The binder covers a surface of an archaeal acylphosphatase-like domain-containing protein that takes in a helix bearing hydrophobic and basic side chains, part of a β-sheet, the neighbouring loops and the C-terminal tail.

Target sequence: MRKAVKIQITGPIQPLFFKRFIKDKADKLNIRGFIREIPTATTDKKIEIFIEGDEPDVNAMAEICKIGPSQSNMRKIEEKTETFQNFRDFKILNN

The starting design is an 87-residue helical minibinder: SLSLKELKKKAESGEDEDNVSDEEYAAASSLRSILQKLIASGGKDAKELRKEFDSKLKAYRKKFKGSPAFKARADNLTEDFEAALAQ

Predicted starting complex, target first:
Amino acid sequence: MRKAVKIQITGPIQPLFFKRFIKDKADKLNIRGFIREIPTATTDKKIEIFIEGDEPDVNAMAEICKIGPSQSNMRKIEEKTETFQNFRDFKILNN
Amino acid sequence: SLSLKELKKKAESGEDEDNVSDEEYAAASSLRSILQKLIASGGKDAKELRKEFDSKLKAYRKKFKGSPAFKARADNLTEDFEAALAQ
Repeated sequence: MRKAVKIQITGPIQPLFFKRFIKDKADKLNIRGFIREIPTATTDKKIEIFIEGDEPDVNAMAEICKIGPSQSNMRKIEEKTETFQNFRDFKILNN
Repeated sequence: SLSLKELKKKAESGEDEDNVSDEEYAAASSLRSILQKLIASGGKDAKELRKEFDSKLKAYRKKFKGSPAFKARADNLTEDFEAALAQ
């Protein structure tokens, strides 16, 4: 069963290291999609993640995203089911 | 905002776009390592860790002068370092 989700995370995170952590995990789990930083007017950072693949793998990857590398203090997490897009790999995008 | 279709097209056209070079990433990681030591120690050795952090930060800001991406990452790390000191 294929699944696609979009996750948006807001909080006091370190975007460079967060994005590289997620990229590494997505590649190891053969998850496709993207991660990008969305500009904000506040000191909090906003990260958008799209993941797609086999449902069990997407479920595992989604949990990794919502926990983050270590003790990530996320203030807001939004998750939404999306239509499968058929990305070729997982990419870090510049906004 | 960009649609998923537009973001897919952007993803297919290039390499990962985190805006720092490998050398800049390594430098930022070195600063983060000092921050992680401060957090793990609960503030023990804070004076020595601050000295090390400030010394490397000064050197890296000079080395990567003219890189807005590195400056942004260094500023973020500095904010977190000051927050950790103020516990």

Its first helix lies against target Phe34, Phe50 and Phe87, the following loop runs along the target's tail, and helices 2 and 4 meet target Leu16 and Phe17. All structures and binding effects described here come from computation rather than experiment. Each mutant is made from, and compared with, the best design so far, called the incumbent.

## Mutant 1: E15V, L77T, D80H

Binder Glu15 grazes target Lys91, while in helix 4 Leu77 rests on target Phe17 and Asp80 hydrogen-bonds to target Gln14. With all three replaced, predicted binding is weaker. No reliable pose emerges, so the loss of the helix 4 contacts is only a possible cause.

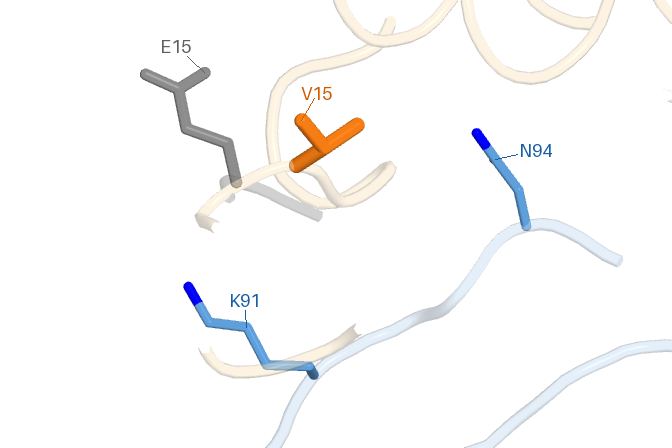
E15V beside target Lys91 and Asn94, with the old side chain gray, the new one orange and target residues blue. Throughout, dashed lines are the polar contacts of just the one model drawn; the text follows the consensus of the predictions, so the two can differ.

## Mutant 2: R73F

Arg73, in helix 4, leans on target Leu16. Predicted binding is essentially unchanged by phenylalanine, and the incumbent stays. The pose shifts and the ring meets target Gln14 and Leu16, suggesting that packing matters more here than charge.

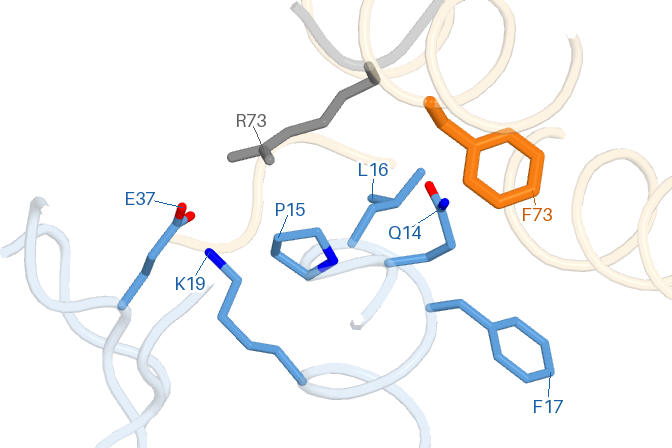
R73F among target Gln14, Leu16 and Phe17.

## Mutant 3: K10Y, G14P, D22Q

Binder Lys10 hydrogen-bonds to the backbone of target Asn94 and Asn95, the Gly14 backbone bonds to target Lys91, and Asp22 brushes target Arg20. The mutant scores below the incumbent and cannot be placed confidently. Proline may distort the loop, although its effect is not isolated.

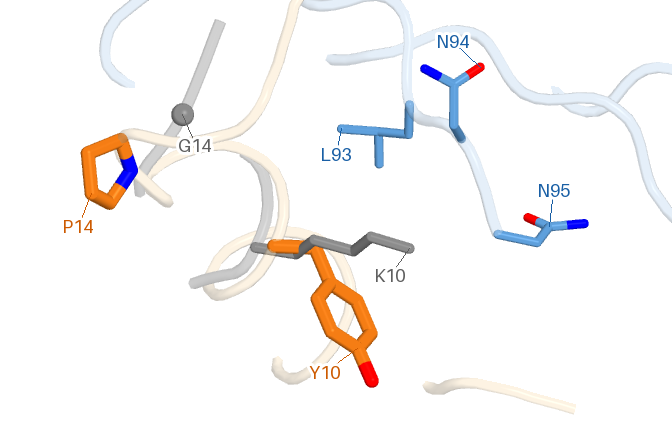
K10Y and G14P with target Leu93, Asn94 and Asn95.

## Mutant 4: L4R, K8W, D18Y

In helix 1, Leu4 nestles among target Phe34, Phe50, Glu82 and Gln85, and Lys8 contacts target Gln85 and Phe87. Binder Asp18 skims target Lys19 and Ile92. This combination is predicted to bind worse and has no dependable pose. Placing arginine's charge on an aromatic patch is one plausible cost.

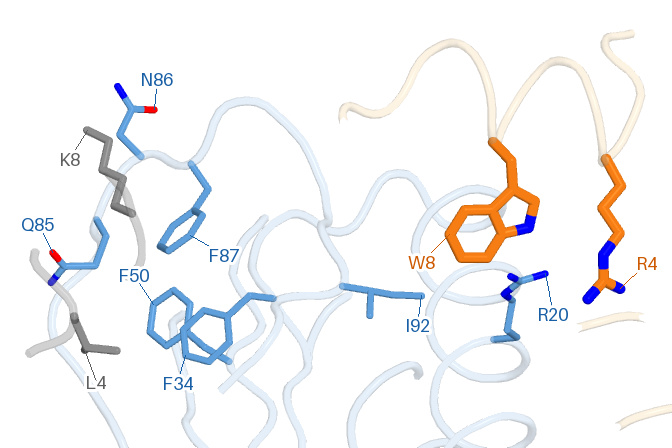
K8W and L4R, laid onto the earlier pose, near target Phe34, Phe50, Gln85 and Phe87.

## Mutant 5: N76D

Asn76, in helix 4, makes only glancing contact with target Gln14, Pro15 and Lys45. Aspartate is predicted to stabilize the complex, and this mutant becomes the incumbent. Asp76 forms a salt bridge with target Lys45. Because the side chain hardly changes shape, the added negative charge probably explains the gain.

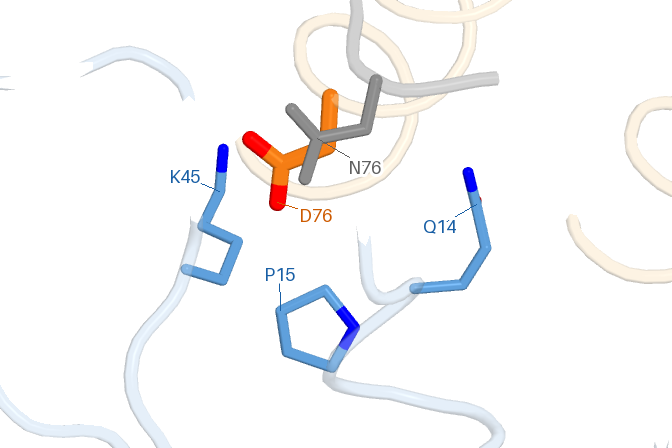
N76D with target Gln14, Pro15 and Lys45.

## Mutant 6: L4K, D18W, Y25Q

Binder Leu4 covers the target's Phe34 and Phe50, Asp18 now pairs with target Arg20, and Tyr25 lies across target Leu16, Phe17 and Arg20. Predicted binding is greatly reduced. The pose is uncertain, but giving up hydrophobic packing at both sites along with a salt bridge could account for the drop.

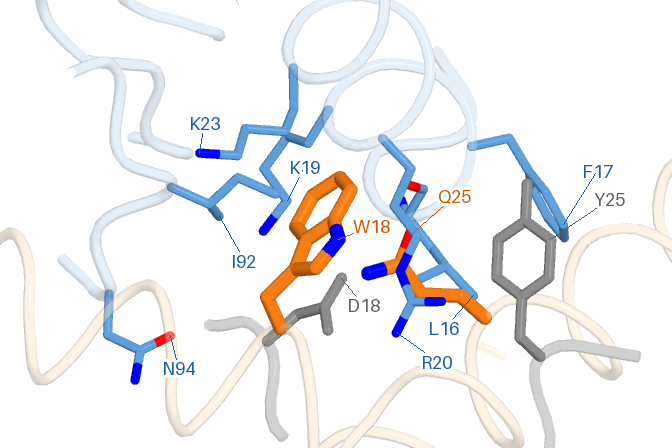
D18W and Y25Q, laid onto the earlier pose, near target Leu16, Phe17 and Arg20.

## Mutant 7: K10I, E15A, D16N

Binder Lys10 bonds to the backbone of target Asn94 and Asn95, Asp16 bonds to that of target Ile92, and Glu15 just reaches the same isoleucine. The mutant scores about level with the incumbent and is not kept. Ile10 and Ala15 graze target Leu93, Asn16 rests on target Asn94, and binder Glu17 loses its backbone bond to target Ile92. The contacts do not explain why these lost hydrogen bonds cost so little.

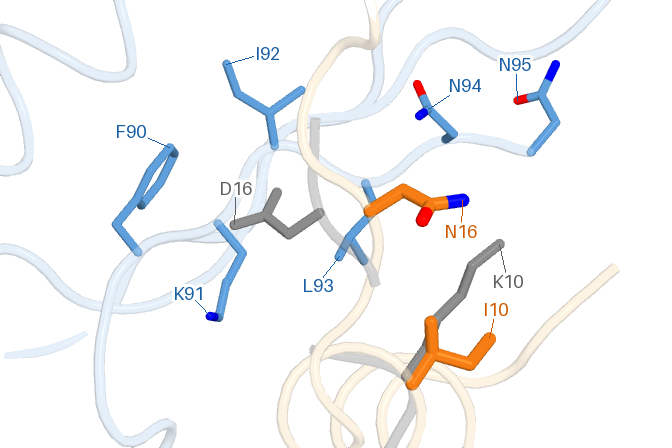
D16N and K10I along the target's tail from Phe90 to Asn95.

## Mutant 8: L4F, A28I, E79K

Binder Leu4 occupies the aromatic patch, whereas Ala28 only brushes target Leu16 and Phe17, and Glu79 target Thr43 and Lys45. Together the mutations are predicted to destabilize the complex. Phe4 keeps leucine's partners and Ile28 meets target Leu16, but Lys79 finds no steady partner, and the salt bridges from binder Asp18 and Asp76 disappear. Reversing a charge near target Lys45 may contribute.

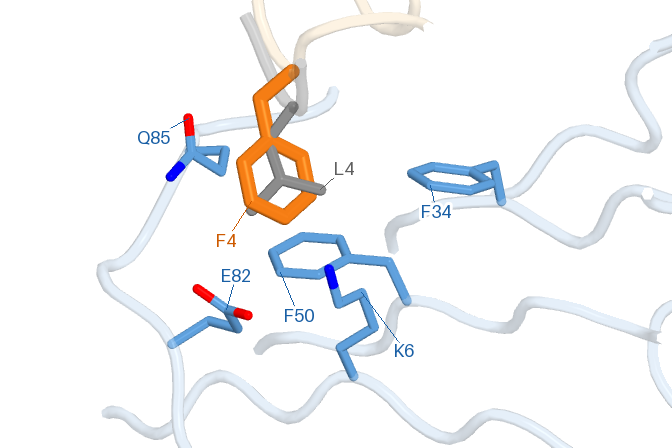
L4F against target Phe34, Phe50, Glu82 and Gln85.

## Mutant 9: A11L

Ala11, in helix 1, tucks against target Phe87 and Lys91. With leucine, the design scores far below the incumbent. No confident placement is found. The likely reason is steric: a methyl group fits where the helix approaches the tail, and a larger group cannot without disturbing that arrangement.

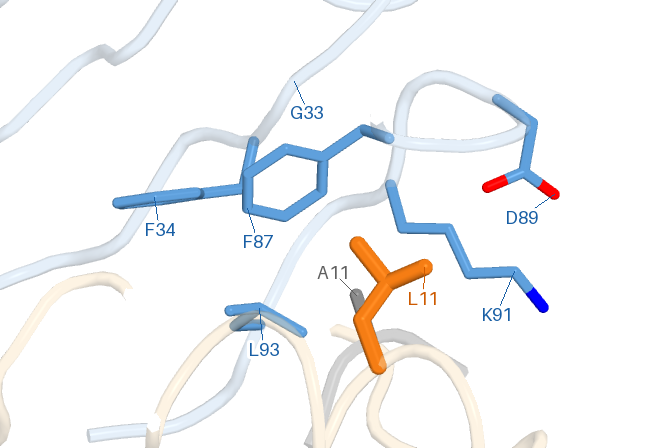
A11L among target Phe87, Lys91 and Leu93.

## Mutant 10: E17G, R32N, K44R

Binder Glu17 uses its backbone to bond to target Ile92 and Asn94, Arg32 lies on target Phe17, and Lys44, in helix 3, has no steady target contact. Predicted binding is much stronger, and all three mutations are carried forward.

Gly17 keeps the bond to target Ile92, Asn32 hydrogen-bonds to the backbone of target Pro69, and Arg44 remains unengaged. In the binder's loop, Asp18 gains a backbone bond to target Asn94, while Asn19 and Val20 settle on target Arg20 and Phe17, respectively. Asp18 gives up its salt bridge, and binder Tyr25 leaves target Leu16 and Phe17. Glycine's flexibility may let the loop fit more closely, but no single mutation can be credited.

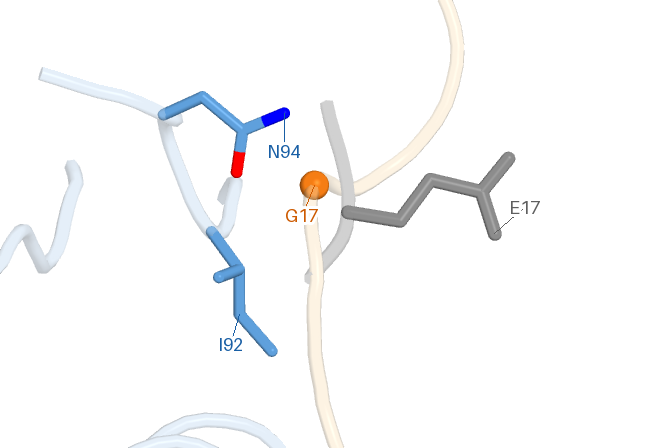
E17G beside target Ile92 and Asn94.

## Mutant 11: K9R, E12D, R50K

Binder Glu12 lightly touches target Arg88, and neither Lys9 nor Arg50 has a lasting target contact. These conservative changes improve predicted binding, giving a new incumbent. Asp12 lies against target Arg88 and bonds to its backbone, despite the like charge of nearby target Asp89. The backbones of binder Ala11 and Gly14 also gain bonds to target Lys91. Since Arg9 and Lys50 stay unengaged, the shorter acid is the likeliest contributor, though it is not tested alone.

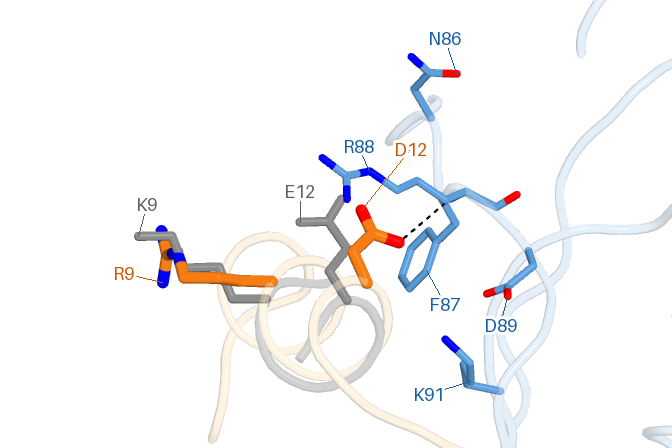
E12D and K9R with target Arg88, Asp89 and Lys91.

## Mutant 12: A72K

Ala72, in helix 4, scarcely reaches target Gln14. The lysine mutant is predicted to bind far worse. Lys72 forms a salt bridge with target Glu37, but the pose shifts: binder Asp16 loses its packing on target Lys23 and Ile92, and Asn19 its bond to target Arg20. The new pairing seems to come at the expense of the loop's fit, which other contacts gained do not offset.

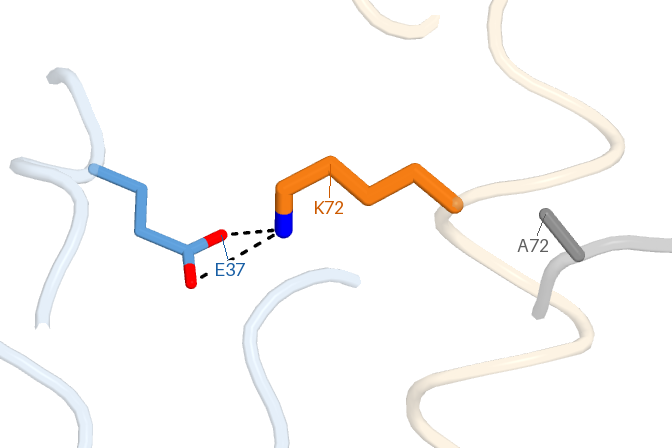
A72K and target Glu37, with the old binder laid onto the new pose.

## Mutant 13: L2P, K10R, F64Y

Binder Leu2 grazes target Arg36, Lys10 now only skims target Leu93 and Asn95, and Phe64 has no steady target contact. The result scores below the incumbent. Pro2 rests on target Arg36 and Arg10 bonds to the backbone of target Asn94 and Asn95. However, the pose shifts and binder Ala11 and Gly14 lose their bonds to target Lys91, which may outweigh those gains.

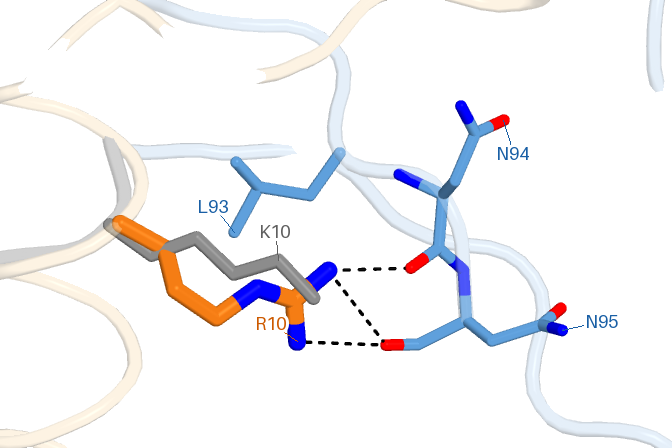
K10R near target Leu93, Asn94 and Asn95.

## Mutant 14: K10R, R73A, D80S

Binder Lys10 skims the tail, Arg73 now lies against target Gln14 and Phe17, and Asp80 brushes target Ser70. Predicted binding is much weaker. Arg10 bonds to the backbone of target Asn94, Ala73 retains only target Gln14, and Ser80 has no steady partner. Binder Asp16 and Asn19 also lose contacts. Given that phenylalanine was tolerated at position 73, lost bulk there is a plausible part of the cause.

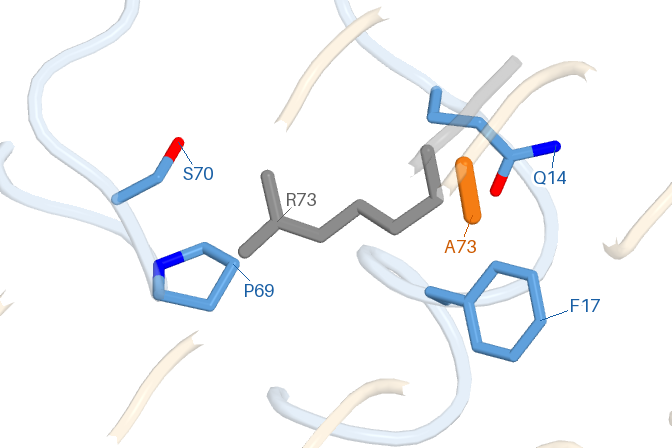
R73A with target Gln14, Phe17, Pro69 and Ser70.

## Mutant 15: K10M, A11Y, A28Y

Binder Lys10 lies loosely by target Leu93, Ala11 fits against target Phe87 and Lys91, and Ala28 sits on target Phe17. The mutations are predicted to destabilize the complex severely. Met10 meets target Leu93, Tyr11 adds hydrogen bonds to target Arg88 and Asp89, and Tyr28 reaches target Gln14 and Leu16. Yet the pose shifts, and binder Leu4, Leu7 and Lys8 lose packing on target Phe34, Leu93 and Gln85, respectively. Taken with A11L, this suggests that bulk at position 11 displaces helix 1.

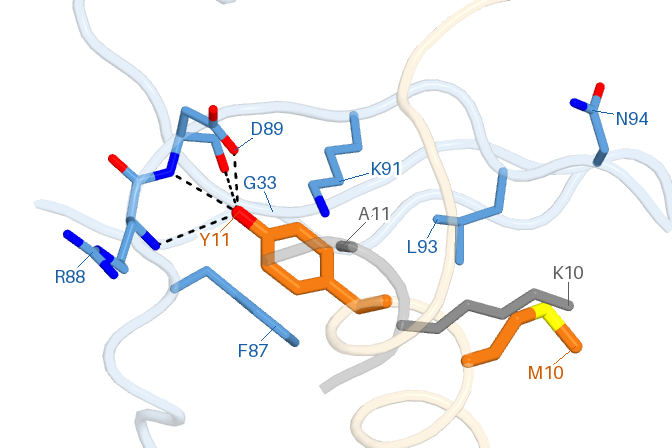
A11Y and K10M among target Phe87, Arg88, Asp89, Lys91 and Leu93.

## Mutant 16: D12N, D16T, Y25F

Binder Asp12 bonds to the backbone of target Arg88, Asp16 pairs with target Lys23 and bonds to the backbone of target Ile92, and Tyr25 covers target Arg20, Phe21 and Asp24. Predicted binding is reduced. Asn12 keeps its packing but not its hydrogen bond, Thr16 merely grazes the tail, and Phe25 no longer reaches target Asp24. The backbone bonds to target Lys91 also vanish, so the cost probably reflects accumulated polar losses.

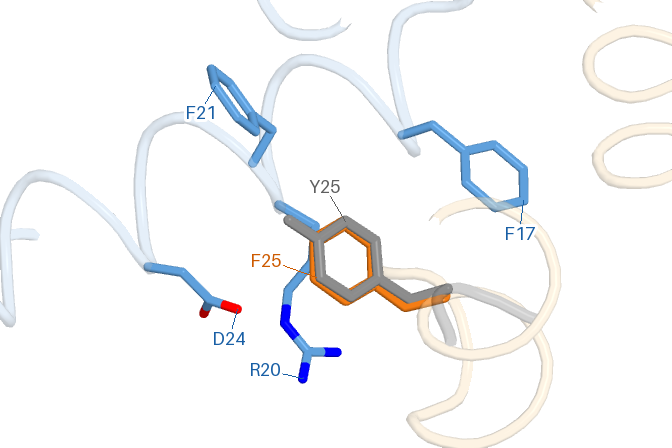
Y25F beside target Phe17, Arg20, Phe21 and Asp24.

## The resulting design

The best design is mutant 11, which carries K9R, E12D, E17G, R32N, K44R, R50K and N76D. It is predicted to bind far better than the start, with a confidently modelled interface.

Final sequence: SLSLKELKRKADSGEDGDNVSDEEYAAASSLNSILQKLIASGGRDAKELKKEFDSKLKAYRKKFKGSPAFKARADDLTEDFEAALAQ

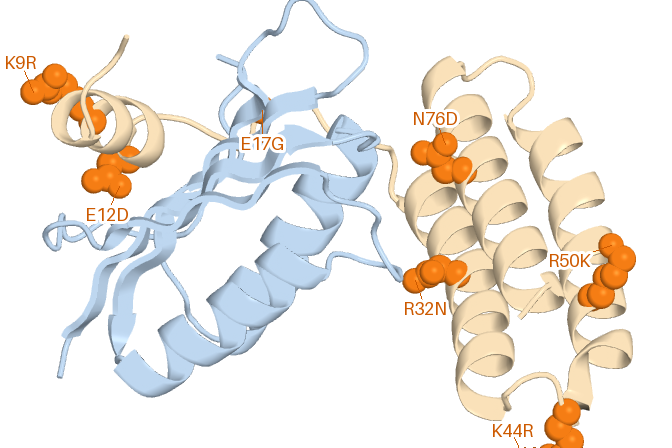
The final complex, with the target pale blue, the binder pale orange and side chains that differ from the start as orange spheres.

## What the target asks of a binder

The predictions favor a closely seated first helix, with leucines at binder positions 4 and 7 against target Phe34, Lys8 along target Phe87, a small alanine at 11, and aspartate at 12 reaching the backbone of target Arg88. In the loop they favor backbone hydrogen bonds to the target's tail, with glycines at 14 and 17 in the best design.

Around the target's helix, the preferred model surrounds target Phe17 with binder Val20, Ala28, Phe70 and a large residue at 73, and lays Tyr25 on target Arg20 and Phe21. Short polar side chains complete the edge: binder Asp16 and Asp22 pair with target Lys23 and Arg20, and Asn32 bonds to target Pro69. Aspartate at 76 is the only gain isolated by a single mutation, although its final partner is target Gln14 rather than Lys45.

The predictions disfavor bulk at binder position 11 and lysine at 72. Less certainly, because the evidence comes from combined mutations, they disfavor positive charge at 4, proline at 14 and truncation at 73. An added contact appears to be of little value when it unseats the first helix or the loop.